# A minibinder for a TonB C-terminal domain protein

The target is a TonB C-terminal domain-containing protein from Xanthomonadaceae.

Target sequence: MRSFPDRALPPAALLALALTACGDRAGPAQPPAPRPTPPVAVETPPPDYPETLACDGIGGRVVLAVTIGTDGRPSEIVVKQRSGQPALDEAATAAVRGWVFRPATAAGKPTSTTIQVPVNFTPPQPRPDFCFVLDEERKRAGG

Starting binder: MEIFRNEDGDYVFRVRPGDSTEEAMRRFLDLMEKEGAELVIVELVHPGTTTFLEYLSPEARAAAQ

The two are predicted to dock like this:
């Protein structure tokens, strides 16, 4: 009910003061702030699967936390979950180092943000023909 | 490119070699905004490796902080 007393027009203030009092409030309205945007992947080549692990049927899952800087490049990479195979963890990290994004934005300006990046390594089936070459080489070396 | 919902109900944008990753990202931005999705997943599929980009909405990121 407080709005009803404000509907009663003060004599001169409604004509002149409303027009004059709206100077700051009725001046150029600031446009709404742009909505935040996430980083947009531009170039994200896959990790190199270590050949010996692929041939031995050894896969795994690595989870990375990747901080993407205002230049769109990864500025920090943290292994949040290890695969159990350090070579897979490193392959994933090495690939991400070369990735390119359009950066995230906040209030229309580039900003740094962190995303989760799981990577699944799944050994190819059937085994690539190259693996038989590797098997032969290891037999000679081992035995 | 495929768009589907996984078993957890999250939207997944599956990108294969030859698909435009930028197009997929643009479409997921629209989906997050219009549908209010808390998590959107971009799945990058390659032989032997599948990489996921997990995007939280701004509201979900703030709640996780």
């Amino acid at each position: 009910m407080r709005s009803f007393p404000d509907r009663a027009l003060p004599p001169a203030a409604l004509l002149a003061l409303a027009l004059t009092a709206c100077g700051d409030r009725a001046g150029p309205a600031q446009p709404p702030a742009p909505r935040p945007t996430p980083p947009v992947a531009v170039e994200t080549p896959p990790p190199d699967y270590p050949e010996t692990l692929a041939c031995d049927g050894i896969g795994g899952r690595v989870v990375l936390a990747v901080t993407i800087g205002t230049d769109g490049r990864p500025s920090e990479i943290v292994v949040k979950q290890r695969s159990g195979q350090p070579a897979l963890d490193e392959a994933a990290t090495a690939a991400v180092r070369g990735w390119v994004f359009r950066p995230a934005t906040a209030a229309g300006k580039p900003t740094s943000t962190t995303i989760q990046v799981p990577v699944n390594f799944t050994p190819p089936q059937p085994r690539p023909d190259f693996c038989f070459v590797l098997d032969e080489e290891r037999k000679r070396a081992g035995g | 490119m495929e768009i589907f919902r996984n078993e957890d109900g999250d939207y997944v944008f599956r990108v294969r070699p030859g698909d435009s990753t930028e197009e997929a990202m643009r479409r997921f931005l629209d989906l997050m905004e219009k549908e209010g999705a808390e998590l959107v997943i971009v799945e990058l599929v390659h032989p032997g490796t599948t990489t996921f980009l997990e995007y939280l909405s701004p509201e979900a990121r703030a709640a996780a902080q």

The site combines a proline-rich stretch of the target, from R35 to Y49, with a strand running from T113 to F121 and the nearby aromatic residues W99 and F101. In the starting model, the binder's fourth strand pairs with that target strand, while its helices meet the proline-rich stretch. All structures and outcomes here come from computation, and none has been measured in an experiment. Each step makes one or more swaps in the running best and is compared with it.

## The helices

What happens with T21L, in the binder's first helix? The modelled interaction gets stronger. Threonine rests against target A41, and leucine keeps that contact while also reaching V42. A longer, nonpolar side chain probably covers these small hydrophobic residues more fully. L21 becomes part of the running best.

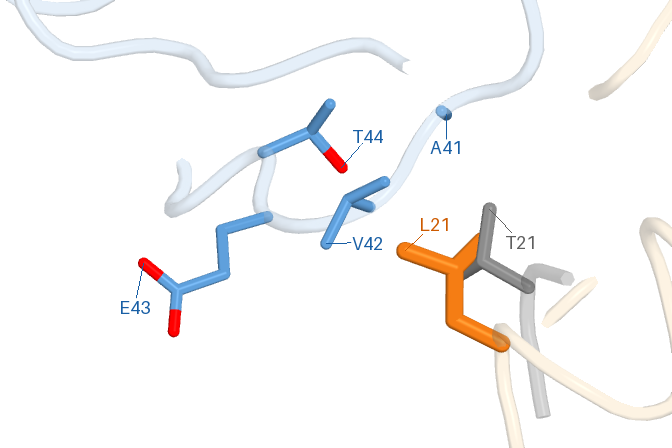
Binder swap T21L near target A41, V42, E43 and T44, with the old side chain in gray, the new one in orange and the target's residues in blue. Each close-up shows one of several predicted models, with close polar atoms joined by dashes; some don't hold up in repeat predictions, and the text doesn't count them.

How does R61L fare in the binder's second helix? The design ranks about the same. The arginine only grazes target T113, and leucine finds no lasting partner on the target, so there seems to be little to lose or gain here. The binder keeps R61.

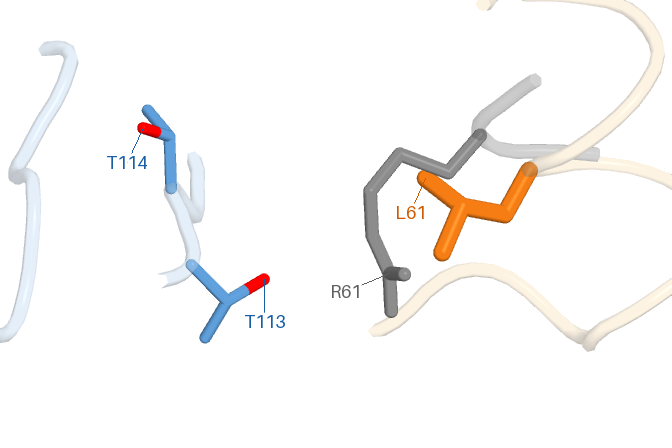
Binder swap R61L beside target T113 and T114.

## The third and fourth strands

What does L53E do in the binder's fourth strand? It ranks far worse. Leucine lies against target W99, I115 and V117, whereas the glutamate variant cannot be placed reliably on the target. A likely reason is that a carboxylate would have to shed water to enter this hydrophobic patch, with no opposite charge among those residues to compensate. L53 stays.

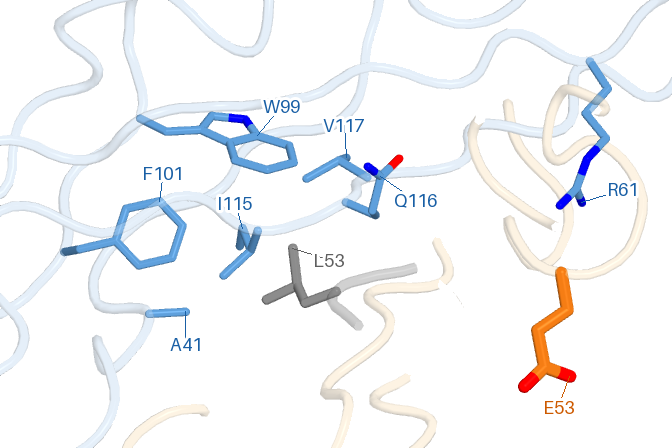
Binder swap L53E, laid onto the earlier design's pose, with target W99, F101, I115 and V117 among the residues drawn.

And H46I, in the binder's third strand? The calculation strongly disfavors it. Histidine sits against target P46, but with isoleucine the model settles on no dependable arrangement of the complex. A flat ring may suit the proline better than a branched side chain does, although that contact hardly explains so large a drop. H46 is retained.

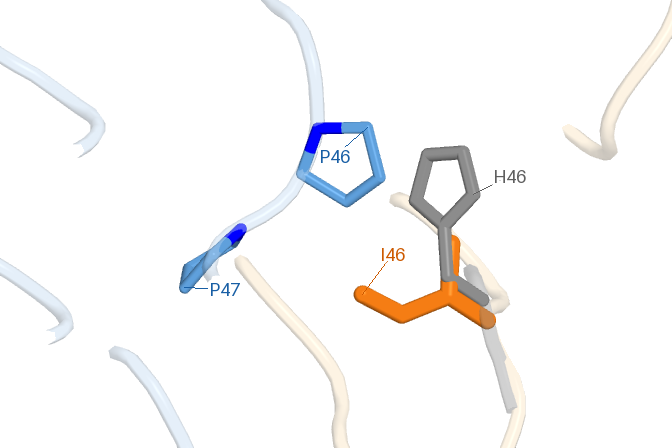
Binder swap H46I next to target P46 and P47.

## Around the first helix

Does the isomer matter when the binder takes L21I? It does, and the design ranks lower. Isoleucine still meets target A41 but gives up V42. Like the original threonine, it branches right next to the backbone, while leucine branches one carbon farther out. This suggests that shape and reach count here as well as hydrophobicity. The running best keeps L21.

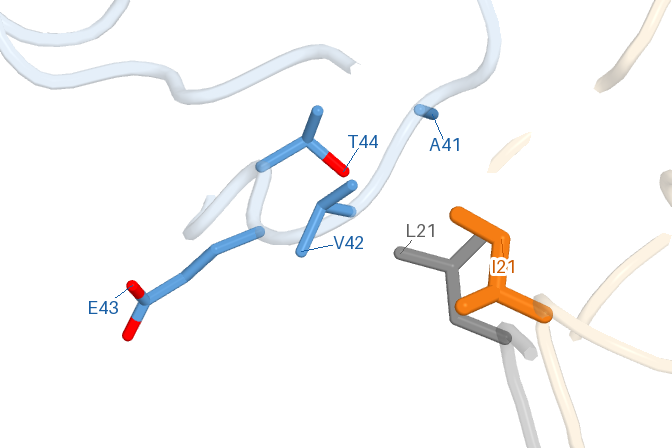
Binder swap L21I alongside target A41, V42, E43 and T44.

What if M25V and L29T in the first helix come together with T51V in the fourth strand? The modelled interaction gets weaker. In the running best, binder M25 touches target V40 and A41, but valine reaches only V40. Binder L29 lies against target P38 and V40, while threonine merely brushes P38. On the strand, V51 keeps threonine's contact with target W99 and adds V119.

Elsewhere, binder P58 gains target P36 and binder L53 loses target I115. Thinner packing along the helix may outweigh the added contact at position 51, but this step cannot separate the swaps. None is carried forward.

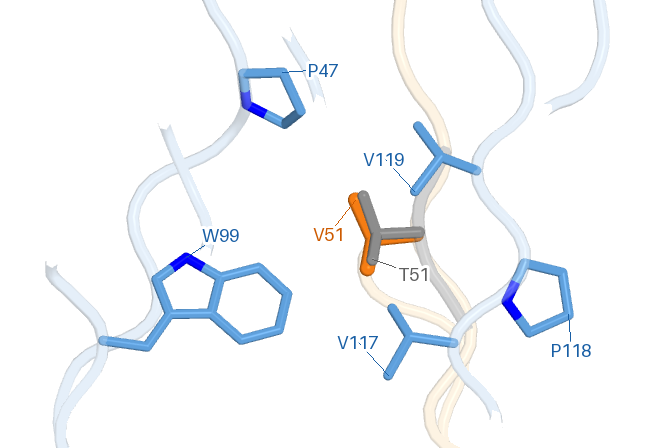
Binder swap T51V among target P47, W99, V117, P118 and V119.

How does the binder respond to M25R alone? It ranks far lower. Arginine holds on to target V40 but loses methionine's contact with A41, while binder P58 picks up target P36. These shifts look small for such a fall, so the more plausible cost is a long, charged side chain set against a nonpolar surface. M25 remains.

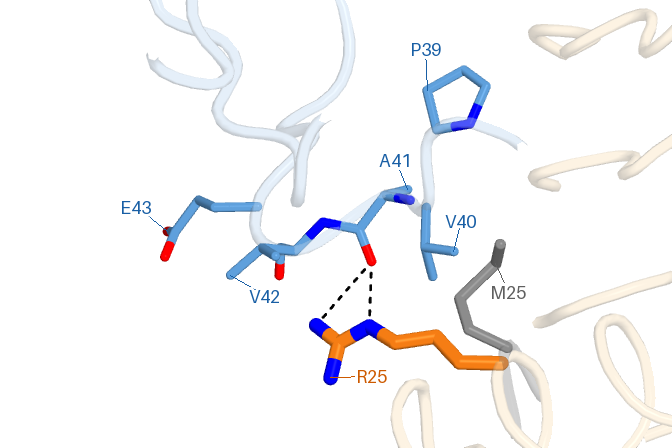
Binder swap M25R beside the target stretch from P39 to E43.

What comes of F28M, farther along the same helix? The calculation favors it. Phenylalanine leans on target P38, whereas methionine makes no persistent contact with the target. Other parts of the interface adjust: binder P58 meets target P36 and binder R61 hydrogen-bonds to target T113, although binder L53 loses target I115. The local contacts do not explain the gain, but a slimmer, flexible side chain may let the binder seat itself differently. M28 joins L21 in the running best.

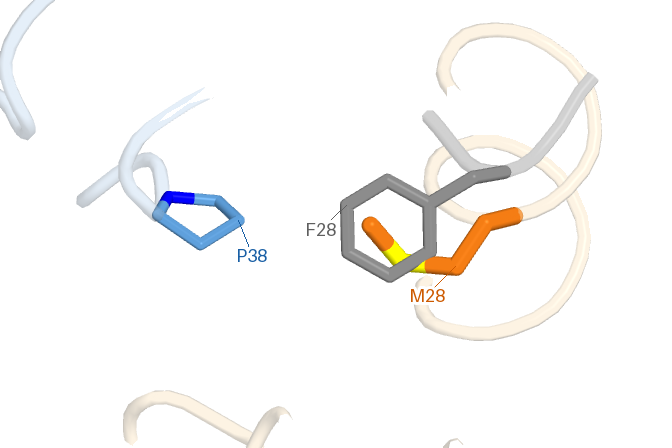
Binder swap F28M near target P38.

Where does M25A leave the binder? Its rank is essentially unchanged. Alanine touches target V40 and loses A41. Meanwhile, binder L44 meets target T44, and binder Y55 moves its hydrogen bond from the backbone of target P39 to that of A41, also trading contact with P38 for I115.

Alanine and arginine give up the same contact at position 25 with very different results, which supports the idea that arginine's charge or bulk is the trouble. It also cautions against blaming M25V for the earlier combined result. The running best keeps M25.

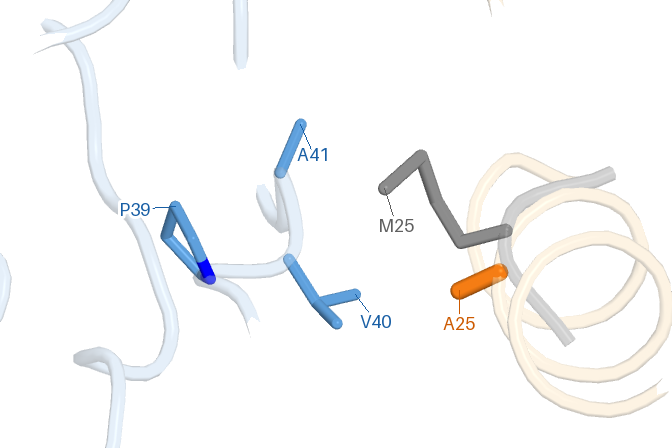
Binder swap M25A with target P39, V40 and A41.

## Along the paired strands

What is the effect of F52W in the binder's fourth strand? The modelled interaction stays about as strong. Both aromatic residues lie against target P118 and form a backbone hydrogen bond with it. Tryptophan's larger ring also reaches target N120, but the extra contact brings no clear predicted benefit, and F52 stays.

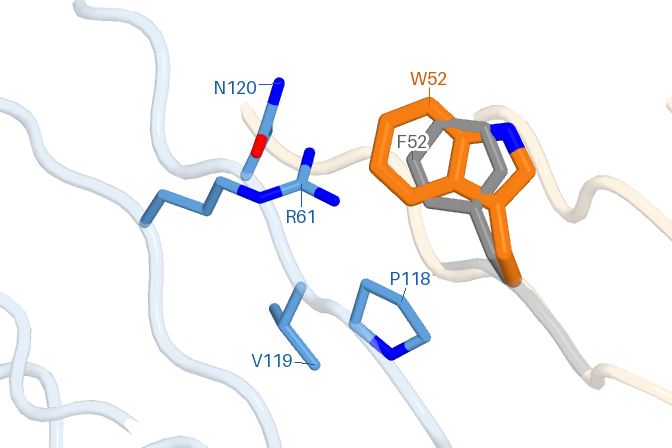
Binder swap F52W with the target's R61, P118, V119 and N120.

How about T50Y, on the same strand? The design ranks worse. The backbone hydrogen bond to target N120 survives, and the tyrosine ring adds no contact of its own. Farther away, binder E54 loses its side-chain packing with target Q116 and binder P58 loses target P36, while binder L44 gains target T44. The bulky ring may shift how the binder sits without offering anything in return. T50 is kept.

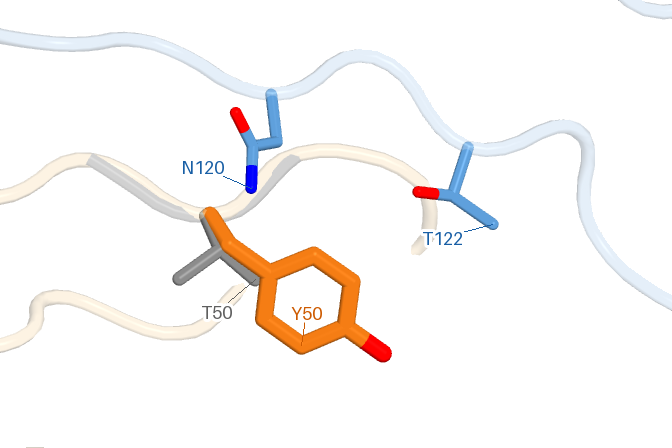
Binder swap T50Y near target N120 and T122.

What happens when L29Q in the first helix is combined with T51V and Y55F in the fourth strand? The design ranks higher. Binder position 29 moves its contact from target P38 to V40. V51, similar in shape to threonine but wholly nonpolar, keeps target W99 and adds P47 and V119. F55 lacks the hydroxyl that bonded to the backbone of target P39 and leaves P38, but it still touches P39 and now meets F101 and I115.

In addition, binder M28 and M32 settle against target P38 and binder R61 against target T113, while binder L21 loses target V42. Fuller hydrophobic packing along the strand is a reasonable explanation, though no single swap can take the credit, and T51V also belongs to the earlier combination that ranks lower. All three enter the running best.

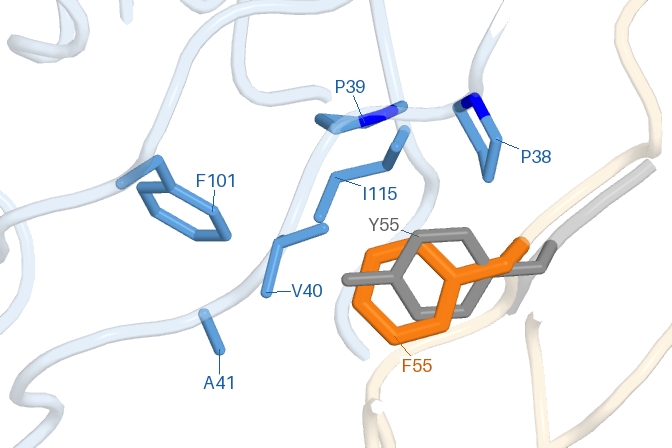
Binder swap Y55F amid target P38, P39, V40, A41, F101 and I115.

What does the calculation make of L53M in the binder? It has no clear preference. Leucine here contacts target W99 and V117, while methionine keeps W99 and exchanges V117 for A41, F101 and I115. Considered alongside the glutamate result, this suggests that nonpolar character matters more at this position than the exact set of neighbors. L53 remains in place.

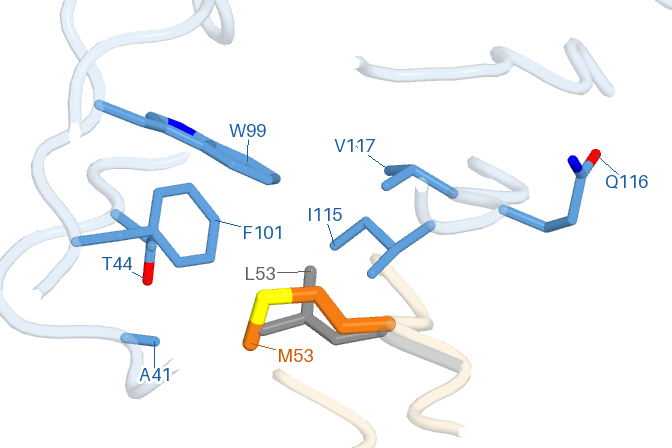
Binder swap L53M with target residues including A41, W99, F101, I115 and V117.

How does the binder fare with F52P and E54G in its fourth strand, plus R61A in its second helix? It ranks far worse. Before the swaps, F52 and E54 form backbone hydrogen bonds with target P118 and Q116, respectively, and rest against those residues, while binder R61 engages target T113. Afterward, the model offers no trustworthy placement from which to read contacts.

Proline has no backbone NH to donate, and glycine makes a strand more flexible, so disrupted strand pairing is a likely cause. The share of each swap is unknown, and all are set aside.

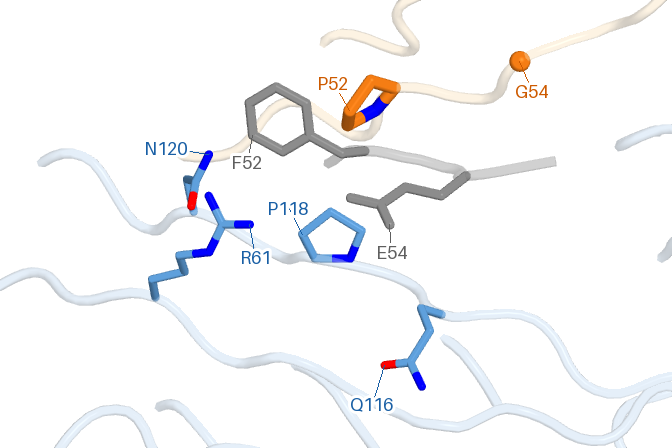
Binder swaps F52P and E54G with the target's R61, Q116, P118 and N120.

Does F52W behave differently now that the binder carries Q29, V51 and F55? No, it again ranks about level with the running best. Tryptophan preserves the backbone bond and packing with target P118 and extends to N120. Binder E33 gains contact with target R35, while binder Q29 loses target V40. Either aromatic ring appears adequate, and F52 is retained.

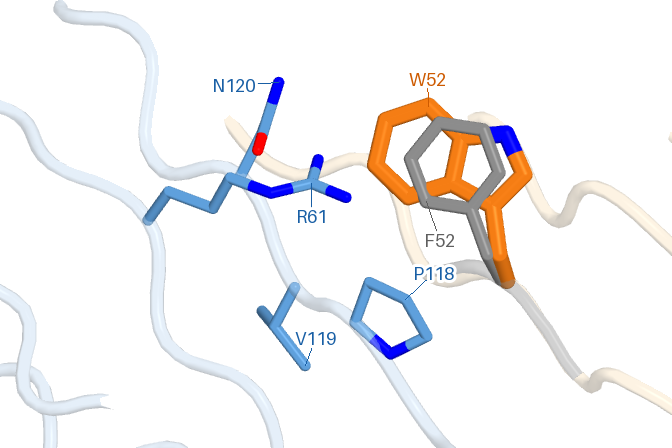
Binder swap F52W shown beside the target's R61, P118, V119 and N120.

What follows from T50L in the binder's fourth strand? The modelled interaction is little changed. Leucine, like threonine, engages target N120 through a backbone hydrogen bond. That bond needs no particular side chain, although the tyrosine result shows that the choice is not entirely free. T50 stays.

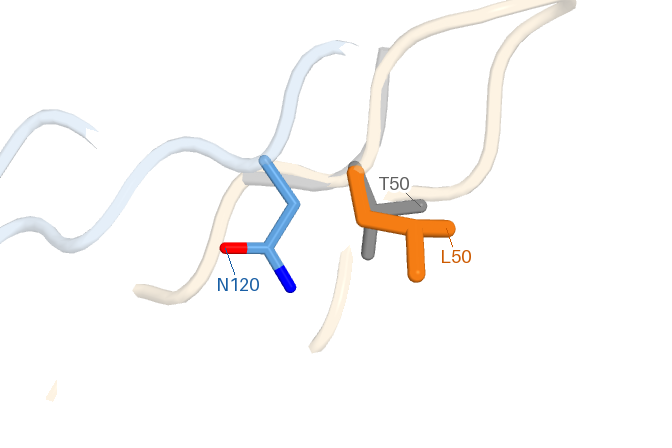
Binder swap T50L next to target N120.

## The whole interface

The best design overall carries T21L, F28M, L29Q, T51V and Y55F. It ranks far better than the start, and its interface is predicted with confidence.

Final binder: MEIFRNEDGDYVFRVRPGDSLEEAMRRMQDLMEKEGAELVIVELVHPGTTVFLEFLSPEARAAAQ

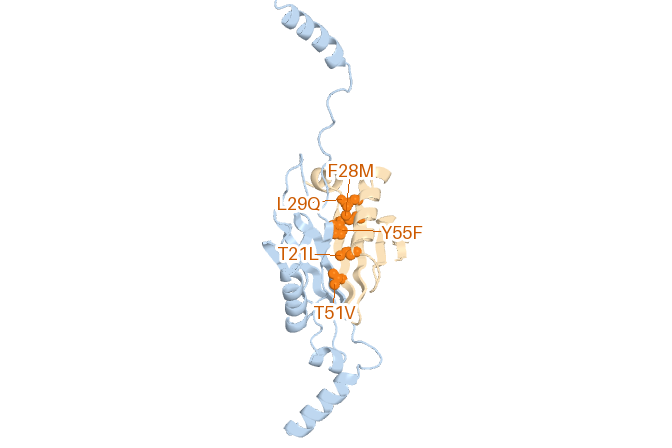
The final complex, with the target in pale blue, the binder in pale orange and the side chains that differ from the start as orange spheres.

The predictions favor a binder built around strand pairing, with the backbones of G48, T50, F52 and E54 bonded to target T122, N120, P118 and Q116, respectively. The intervening side chains do best when nonpolar. Leucine or methionine at binder position 53 suits the patch around target W99, and V51 and F55, favored as a group with Q29, extend the packing toward target P47, V119, F101 and I115. Binder position 52 accepts phenylalanine or tryptophan, and position 50 accepts threonine or leucine.

Beyond that strand, the calculation prefers to keep binder H46 against target P46. In the first helix, it favors leucine over threonine or isoleucine at 21 and methionine over phenylalanine at 28, with either methionine or alanine at 25. The predictions argue most strongly against glutamate at 53, arginine at 25, isoleucine at 46 and the combination that puts proline and glycine into the pairing strand, and more moderately against tyrosine at 50.